# A minibinder for a Kutzneria CSD domain-containing protein

The target was a CSD domain-containing protein from Kutzneria.

Target sequence: MAEGTVTWWHGGKGYGFVCPDGGGPDLTVYFTQLRDGLTKLVQGDRVSYELVTTSKGPLVVNVRTAVDHERK

Starting binder sequence: MSREELIERIKRAVREEVEDGEKAIREIEKLLEKGLSEEELFKEALKVMMKNLSFKEVNRVMNKLFDESKEFYEYMAYIFQ

Co-folded model of the target and the binder:
Amino acid sequence: MAEGTVTWWHGGKGYGFVCPDGGGPDLTVYFTQLRDGLTKLVQGDRVSYELVTTSKGPLVVNVRTAVDHERK
Amino acid sequence: MSREELIERIKRAVREEVEDGEKAIREIEKLLEKGLSEEELFKEALKVMMKNLSFKEVNRVMNKLFDESKEFYEYMAYIFQ
């Protein structure tokens, strides 16, 4: 599990970018990779995600909000 | 997985996650008549879903597929290369 910050999101096209906390280039995130009923992100959102190695390189999956105000 | 198994899994996911997915299911089934690879079939099936379903519905279908088999991540990576 990794965390990052949404740097940009295109609502009409359903994709955007996340800047990893650990450094490195921004990661592309598609709406199909969002969980918990999310279909879009907002610039500045904190998210958690996983990376899956594929034949075409790493794919960002299981993207969820990372910030909880009153969670258990 | 086989081409037929791929299409059957996608059709089942649409049937389970989408209330009015009949048109998408019929169009997806017809993709088997084309001589497409598994990756190309998945790409075309996603196009059919995007044409006929909302973002929320497609997201639910895709997440159901990802939960069933990691192989669908490879298909997604093929699309976004």

All structures and effects on binding described here were computed predictions, not measurements.

## 1. N59A/N63E

Following N59A/N63E, the complex showed severely impaired predicted binding. In the starting binder, Asn59 on helix 4 hydrogen-bonded to the backbone of target Phe31 and Leu34, while Asn63 bonded to the target's Leu34 backbone and Arg35. The candidate could not be placed reliably. Neither new side chain can donate a hydrogen bond, a plausible cause. The starting design remained the current lead.

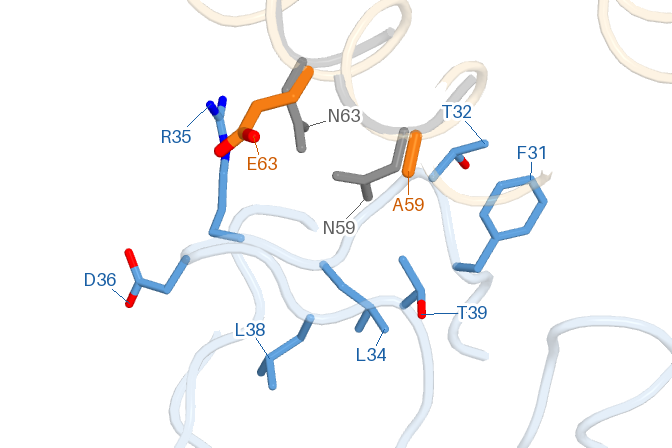
N59A/N63E overlaid on the earlier pose, with old side chains gray, new ones orange, and target residues including Phe31, Leu34 and Arg35 blue. Only one of the repeated predictions is pictured each time, with dashes for its possible hydrogen bonds; the text counts only contacts that most of the models share.

## 2. F55P/N63A

Versus the current lead, F55P/N63A was predicted to bind far worse. Binder Phe55 had rested against target Gly14 and Phe31, but no dependable arrangement emerged for the candidate. Proline may have disturbed helix 4, while alanine removed the amide through which binder Asn63 held the target's backbone.

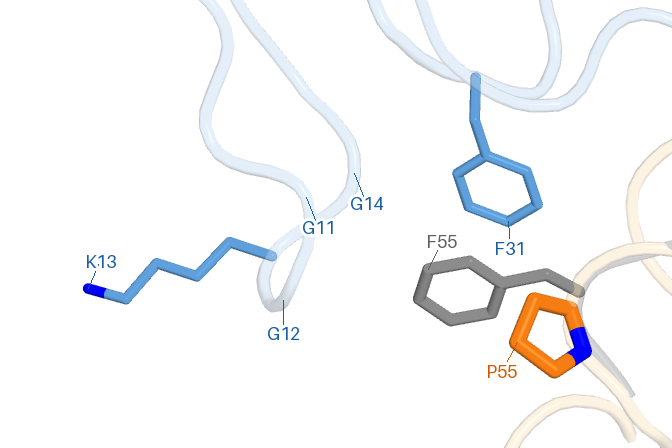
F55P superimposed on the earlier pose, beside target Gly14 and Phe31.

## 3. N59V/Y73I

With N59V/Y73I, binding was expected to fall sharply. Tyr73, on binder helix 5, had covered a hydrophobic patch formed by Val52, Leu59 and Val61 on the target's strands. Isoleucine kept nonpolar character there, whereas valine could not reproduce the hydrogen bonds of binder Asn59. The candidate's placement was uncertain, and neither mutation could be blamed alone.

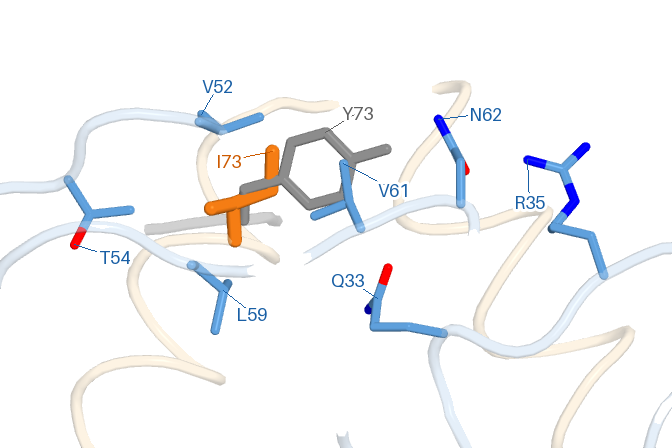
Y73I with target Val52, Leu59 and Val61.

## 4. N63D/Y73H

The N63D/Y73H candidate was modelled as binding much less tightly than the current lead, and its pose was unresolved. Aspartate resembles binder Asn63 in shape but cannot donate a hydrogen bond to the backbone of target Leu34. Histidine, meanwhile, may have been too polar for the target's hydrophobic patch.

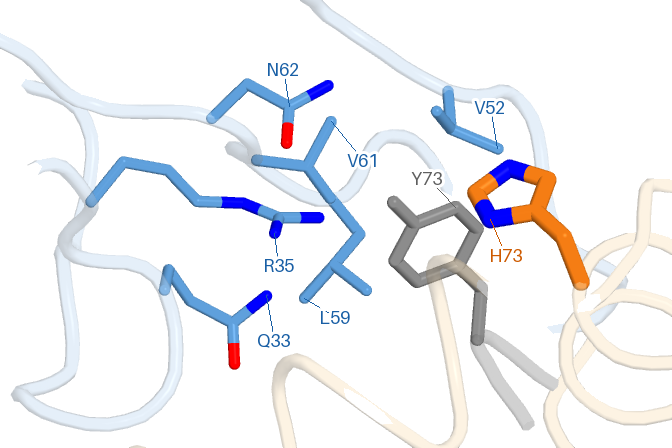
Y73H laid onto the earlier pose, near target Val52, Leu59 and Val61.

## 5. E74D/F80A

After E74D/F80A, computed binding was greatly weakened. On binder helix 5, Glu74 had hydrogen-bonded to the backbone and side chain of target Ser55, and Phe80 had lain against target Tyr30. No trustworthy pose remained. Aspartate may have been too short to reach the target loop, and alanine offered little surface in place of a ring.

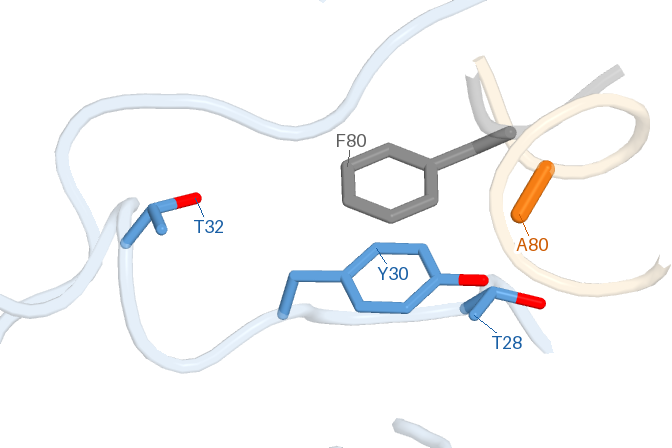
F80A with target Thr28, Tyr30 and Thr32.

## 6. F66V/Y78R

Compared with the current lead, F66V/Y78R bound far worse in the prediction and found no convincing position. Binder Phe66 had leaned on target Gln33, whereas binder Tyr78 only grazed target Lys56. Valine reduced the packing surface and is a poorer helix former, and arginine may have brought an unfavorable positive charge near that lysine.

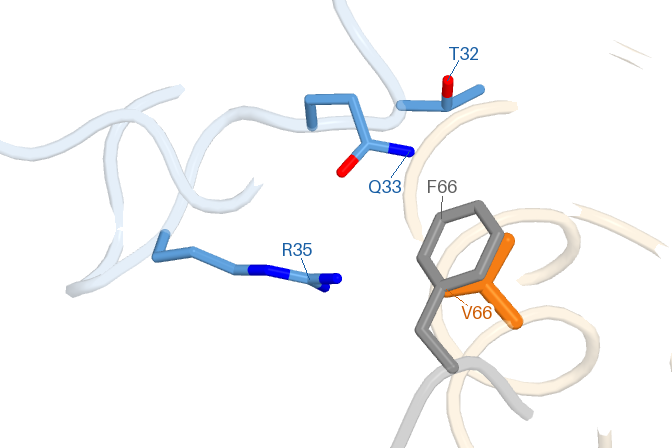
F66V beside target Thr32, Gln33 and Arg35.

## 7. F55I/E74Y

Binding was expected to decrease steeply with F55I/E74Y. Binder Ile55 still met target Phe31 but exchanged target Gly14 for Thr39. Binder Tyr74 merely brushed target Thr54, forfeiting the glutamate's hydrogen bonds to target Ser55, and binder Phe66 lost its packing against target Gln33. Releasing the target loop was a plausible cost, though it was not tested separately.

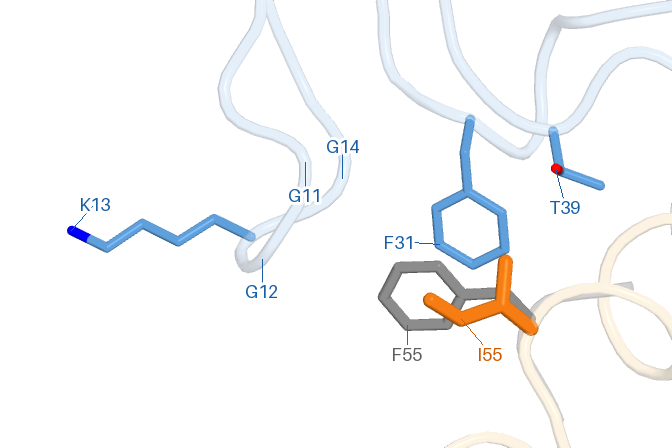
F55I among target Gly14, Phe31 and Thr39.

## 8. K56M/F66G

The K56M/F66G candidate had much lower predicted affinity than the current lead. Binder Lys56 had contacted target Thr39, and binder Phe66 target Gln33, but the contacts of their replacements could not be established. Glycine removed an entire side chain and added flexibility within helix 4, which may have loosened the binding surface.

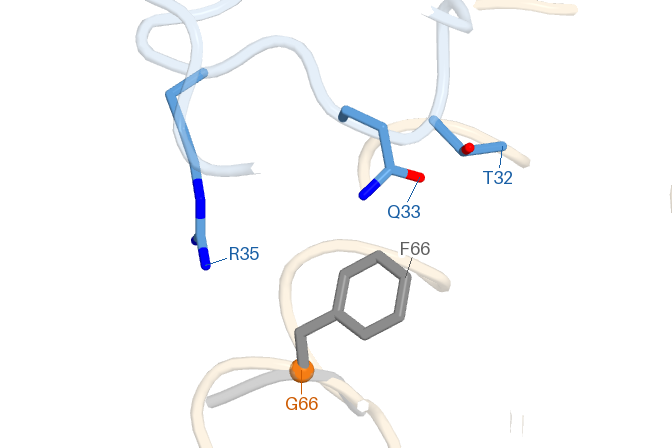
F66G overlaid on the earlier pose, with target Thr32, Gln33 and Arg35.

## 9. Y73V/E74H

Following Y73V/E74H, modelled binding deteriorated greatly, leaving no well-defined complex. Valine offered the target's hydrophobic patch a smaller but chemically compatible side chain. Histidine removed the binder carboxylate that had engaged target Ser55. That loss was shared with candidate 7, suggesting that binder Glu74 mattered.

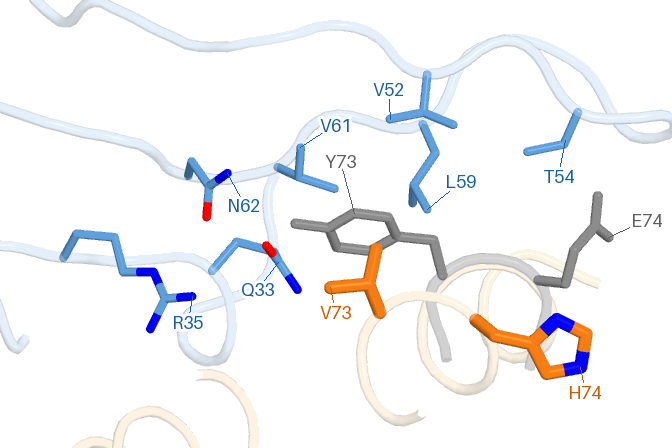
Y73V/E74H with target Val52, Thr54, Leu59 and Val61.

## 10. V58A/Y78N

Against the current lead, V58A/Y78N was predicted to bind far worse, with no reliable placement. Binder Val58 had joined Met50 and Phe55 around target Phe31, and alanine probably covered that ring less well. Binder Tyr78 had hardly touched the target, so any harm from asparagine may have arisen within the binder's own fold.

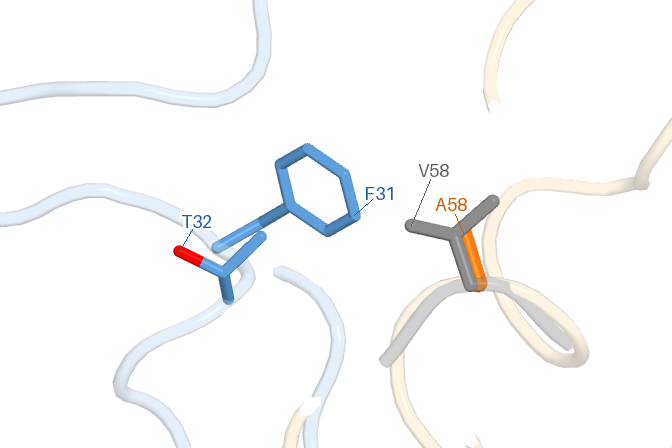
V58A superimposed on the earlier pose, beside target Phe31 and Thr32.

## 11. M62F/M76F

With M62F/M76F, binding was expected to increase. Both binder methionines had packed against target Thr32. Phe62 kept that contact, while Phe76 extended it to target Tyr30, Gln33 and Leu59, although binder Phe66 drew away from target Gln33. The broad, rigid rings probably filled the interface better than flexible methionines. This candidate became the current lead, carrying both mutations forward.

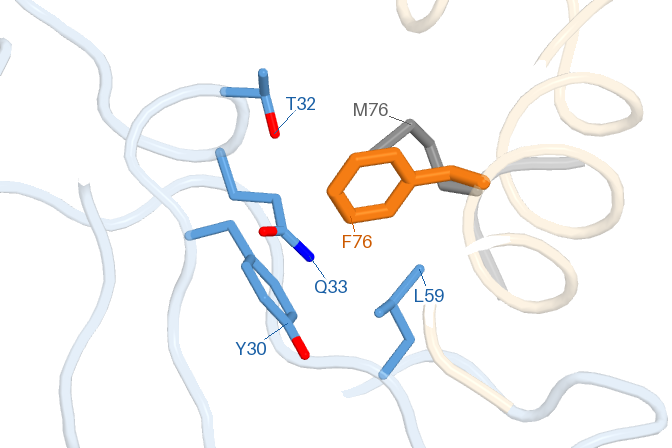
M76F among target Tyr30, Thr32, Gln33 and Leu59.

## 12. N59K/D67Y

The N59K/D67Y candidate was computed to bind much less tightly than the current lead and could not be positioned with confidence. Lysine was probably too long to reproduce the bonds from binder Asn59 to the target backbone. Tyrosine removed the charge with which binder Asp67 had formed a salt bridge to target Arg35.

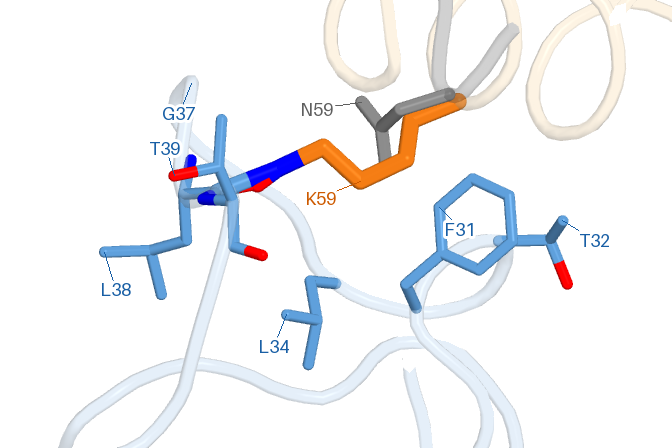
N59K near target Phe31, Leu34 and Leu38.

## 13. F55M/F66Y

Following F55M/F66Y, the complex showed improved predicted binding. Binder Met55 retained contact with target Phe31 while giving up Gly14. Binder Tyr66 packed against target Gln33 and hydrogen-bonded to it, where phenylalanine had only skimmed the surface. Binder Asn59 also gained a bond to the backbone of target Leu38. The added polar contacts may have helped, and both mutations passed into the current lead.

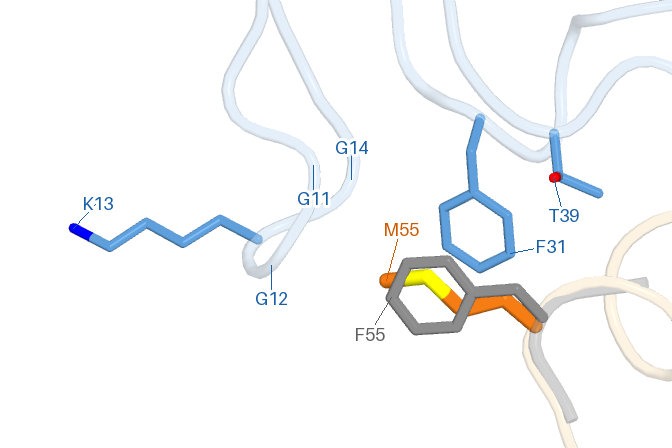
F55M with target Gly14, Phe31 and Thr39.

## 14. M50I/F80Y

Versus the current lead, M50I/F80Y was predicted to bind about equally well. On binder helix 3, Ile50 lost the methionine's contact with target Phe31, while binder Tyr80 met target Tyr30 as phenylalanine had. The lost contact and added hydroxyl were either minor or offset each other. Neither mutation was kept.

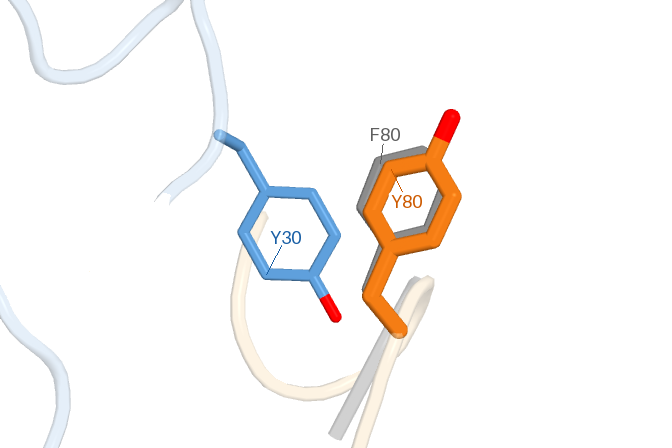
F80Y beside target Tyr30.

## 15. V58I/F76Y

Binding was expected to drop far below that of the current lead with V58I/F76Y. Binder Ile58 still touched target Phe31, and binder Tyr76 kept the ring's contacts while adding a hydrogen bond to target Thr32. Only the packing of binder Met50 against target Phe31 disappeared, so the contacts explained little. Crowding or the cost of burying a hydroxyl may have contributed.

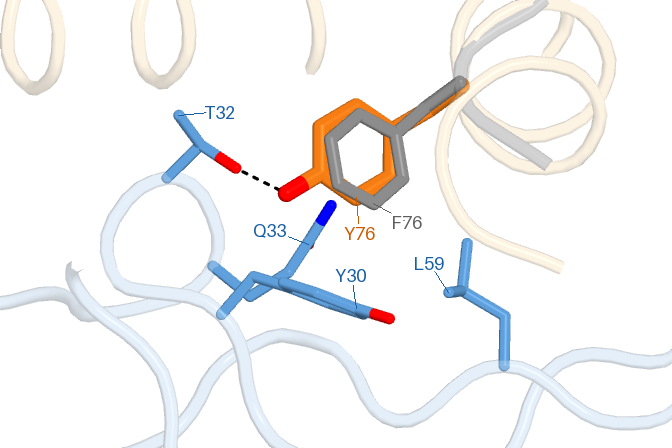
F76Y among target Tyr30, Thr32, Gln33 and Leu59.

## 16. L46F/Y73V

The L46F/Y73V candidate was modelled as binding more tightly than the current lead, and replaced it. Binder Val73 kept target Val52 and Leu59 and exchanged Val61 for Thr54, so this patch evidently did not require a ring. Binder Phe46 just reached target Thr32, where leucine had made no lasting contact.

Elsewhere, binder Phe80 gained target Thr32, but binder Tyr66 left target Gln33 and binder Asn59 lost its bond to target Leu38. Enlarging one side chain while shrinking another may have reseated the helices; the contacts alone did not explain the gain.

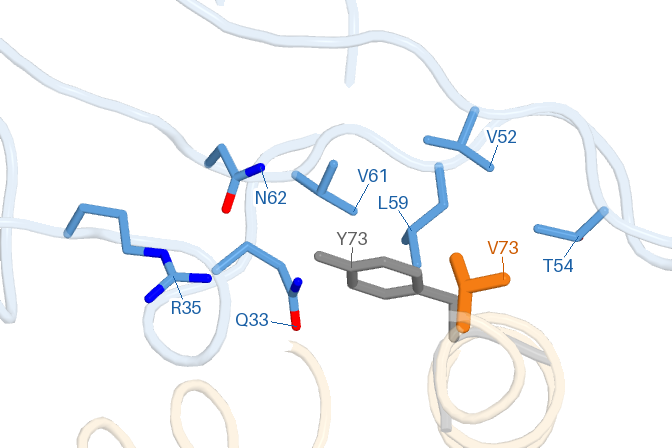
Y73V with target Val52, Thr54, Leu59 and Val61.

## 17. K56D/N59E

After K56D/N59E, predicted binding was severely impaired and the pose became uncertain. Binder Lys56 had lain against target Thr39, and binder Asn59 had bonded to the backbone of target Phe31 and Leu34. Neighboring carboxylates probably suited this stretch poorly, since they repel each other and cannot donate hydrogen bonds to backbone carbonyls.

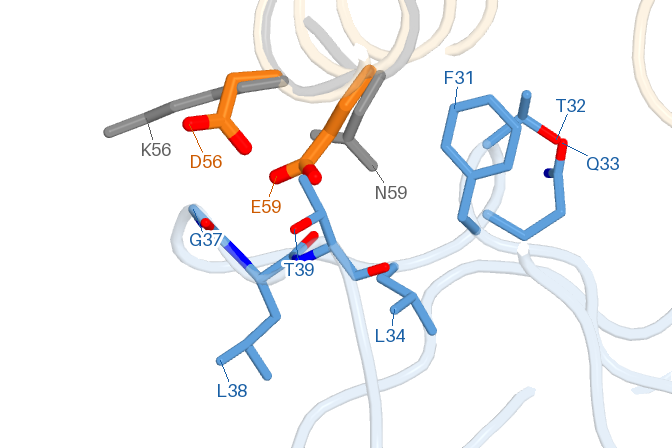
K56D/N59E laid onto the earlier pose, near target Phe31, Leu34 and Thr39.

## 18. D67R/F76Y

Relative to the current lead, D67R/F76Y bound far worse in the prediction. Binder Arg67 lost the aspartate's salt bridge to target Arg35 and found no stable partner, consistent with repulsion between like charges. Binder Tyr76 only grazed target Gln33 and Leu59, whereas phenylalanine had packed against the latter. New contact between binder Phe46 and target Phe31 did not compensate.

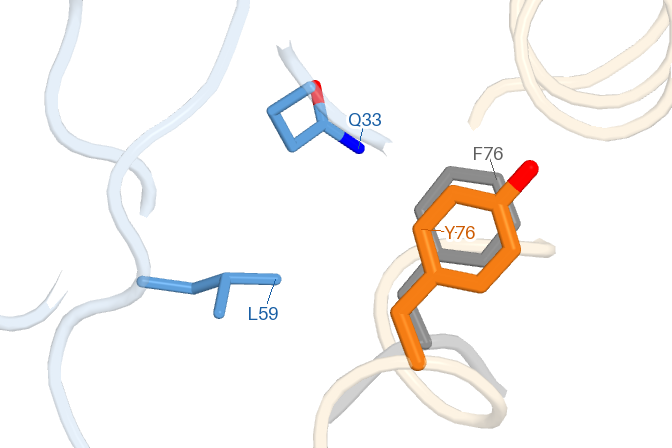
F76Y beside target Gln33 and Leu59.

## 19. Y66F/Q81S

With Y66F/Q81S, binding was expected to decrease. Binder residue 66 shifted from target Val61 to Gln33, and the terminal Ser81 met target Lys56 more fully than glutamine had. Binder Asn63 and Phe76 gained contacts around target Thr32, but binder Phe80 lost that residue and binder Val73 lost target Val52 and Thr54. These losses along helix 5 may have outweighed the gains, and the current lead was retained.

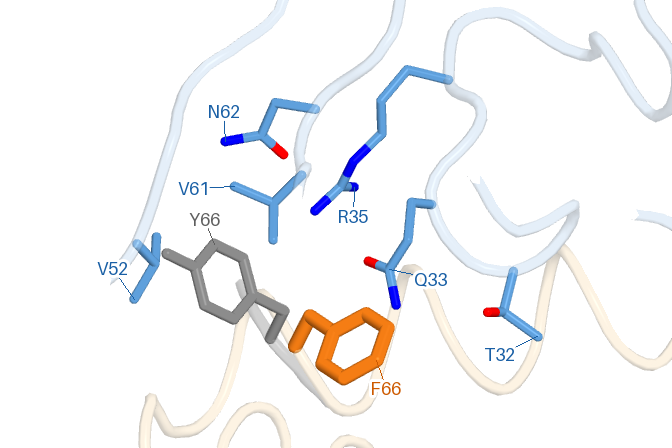
Y66F with target Gln33, Arg35 and Val61.

## The final design

The best design was candidate 16, carrying L46F/F55M/M62F/F66Y/Y73V/M76F, and it was predicted to bind far better than the start, with a confidently modelled interface.

Final sequence: MSREELIERIKRAVREEVEDGEKAIREIEKLLEKGLSEEELFKEAFKVMMKNLSMKEVNRVFNKLYDESKEFVEYFAYIFQ

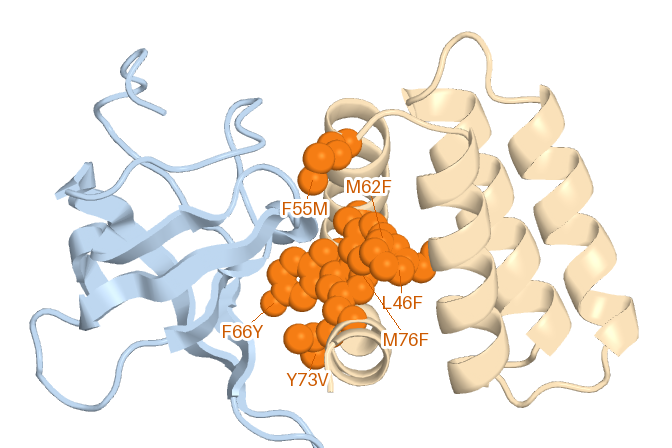
The final complex, with the target pale blue, the binder pale orange and side chains that differ from the start as orange spheres.

## What the target wants from a binder

Because mutations came in pairs, preferences at single positions remained inferences. The predictions favored nonpolar packing: binder Met55 and Val58 against target Phe31, phenylalanines at binder positions 62 and 76 near target Thr32 and Leu59, and an aromatic ring at position 80 against target Tyr30. Alongside binder Phe46, a compact valine at 73 suited the target's strands. Tyrosine was favored over phenylalanine at binder position 66.

They also favored retaining the polar anchors: binder Asn59 and Asn63 for the target backbone, Asp67 for target Arg35, and Glu74 for target Ser55. Every candidate that altered one had far worse predicted binding. Other binder changes to avoid, on this evidence, were tyrosine at 76, alanine at 58 or 80, proline at 55, glycine or valine at 66, and polar replacements for Tyr78.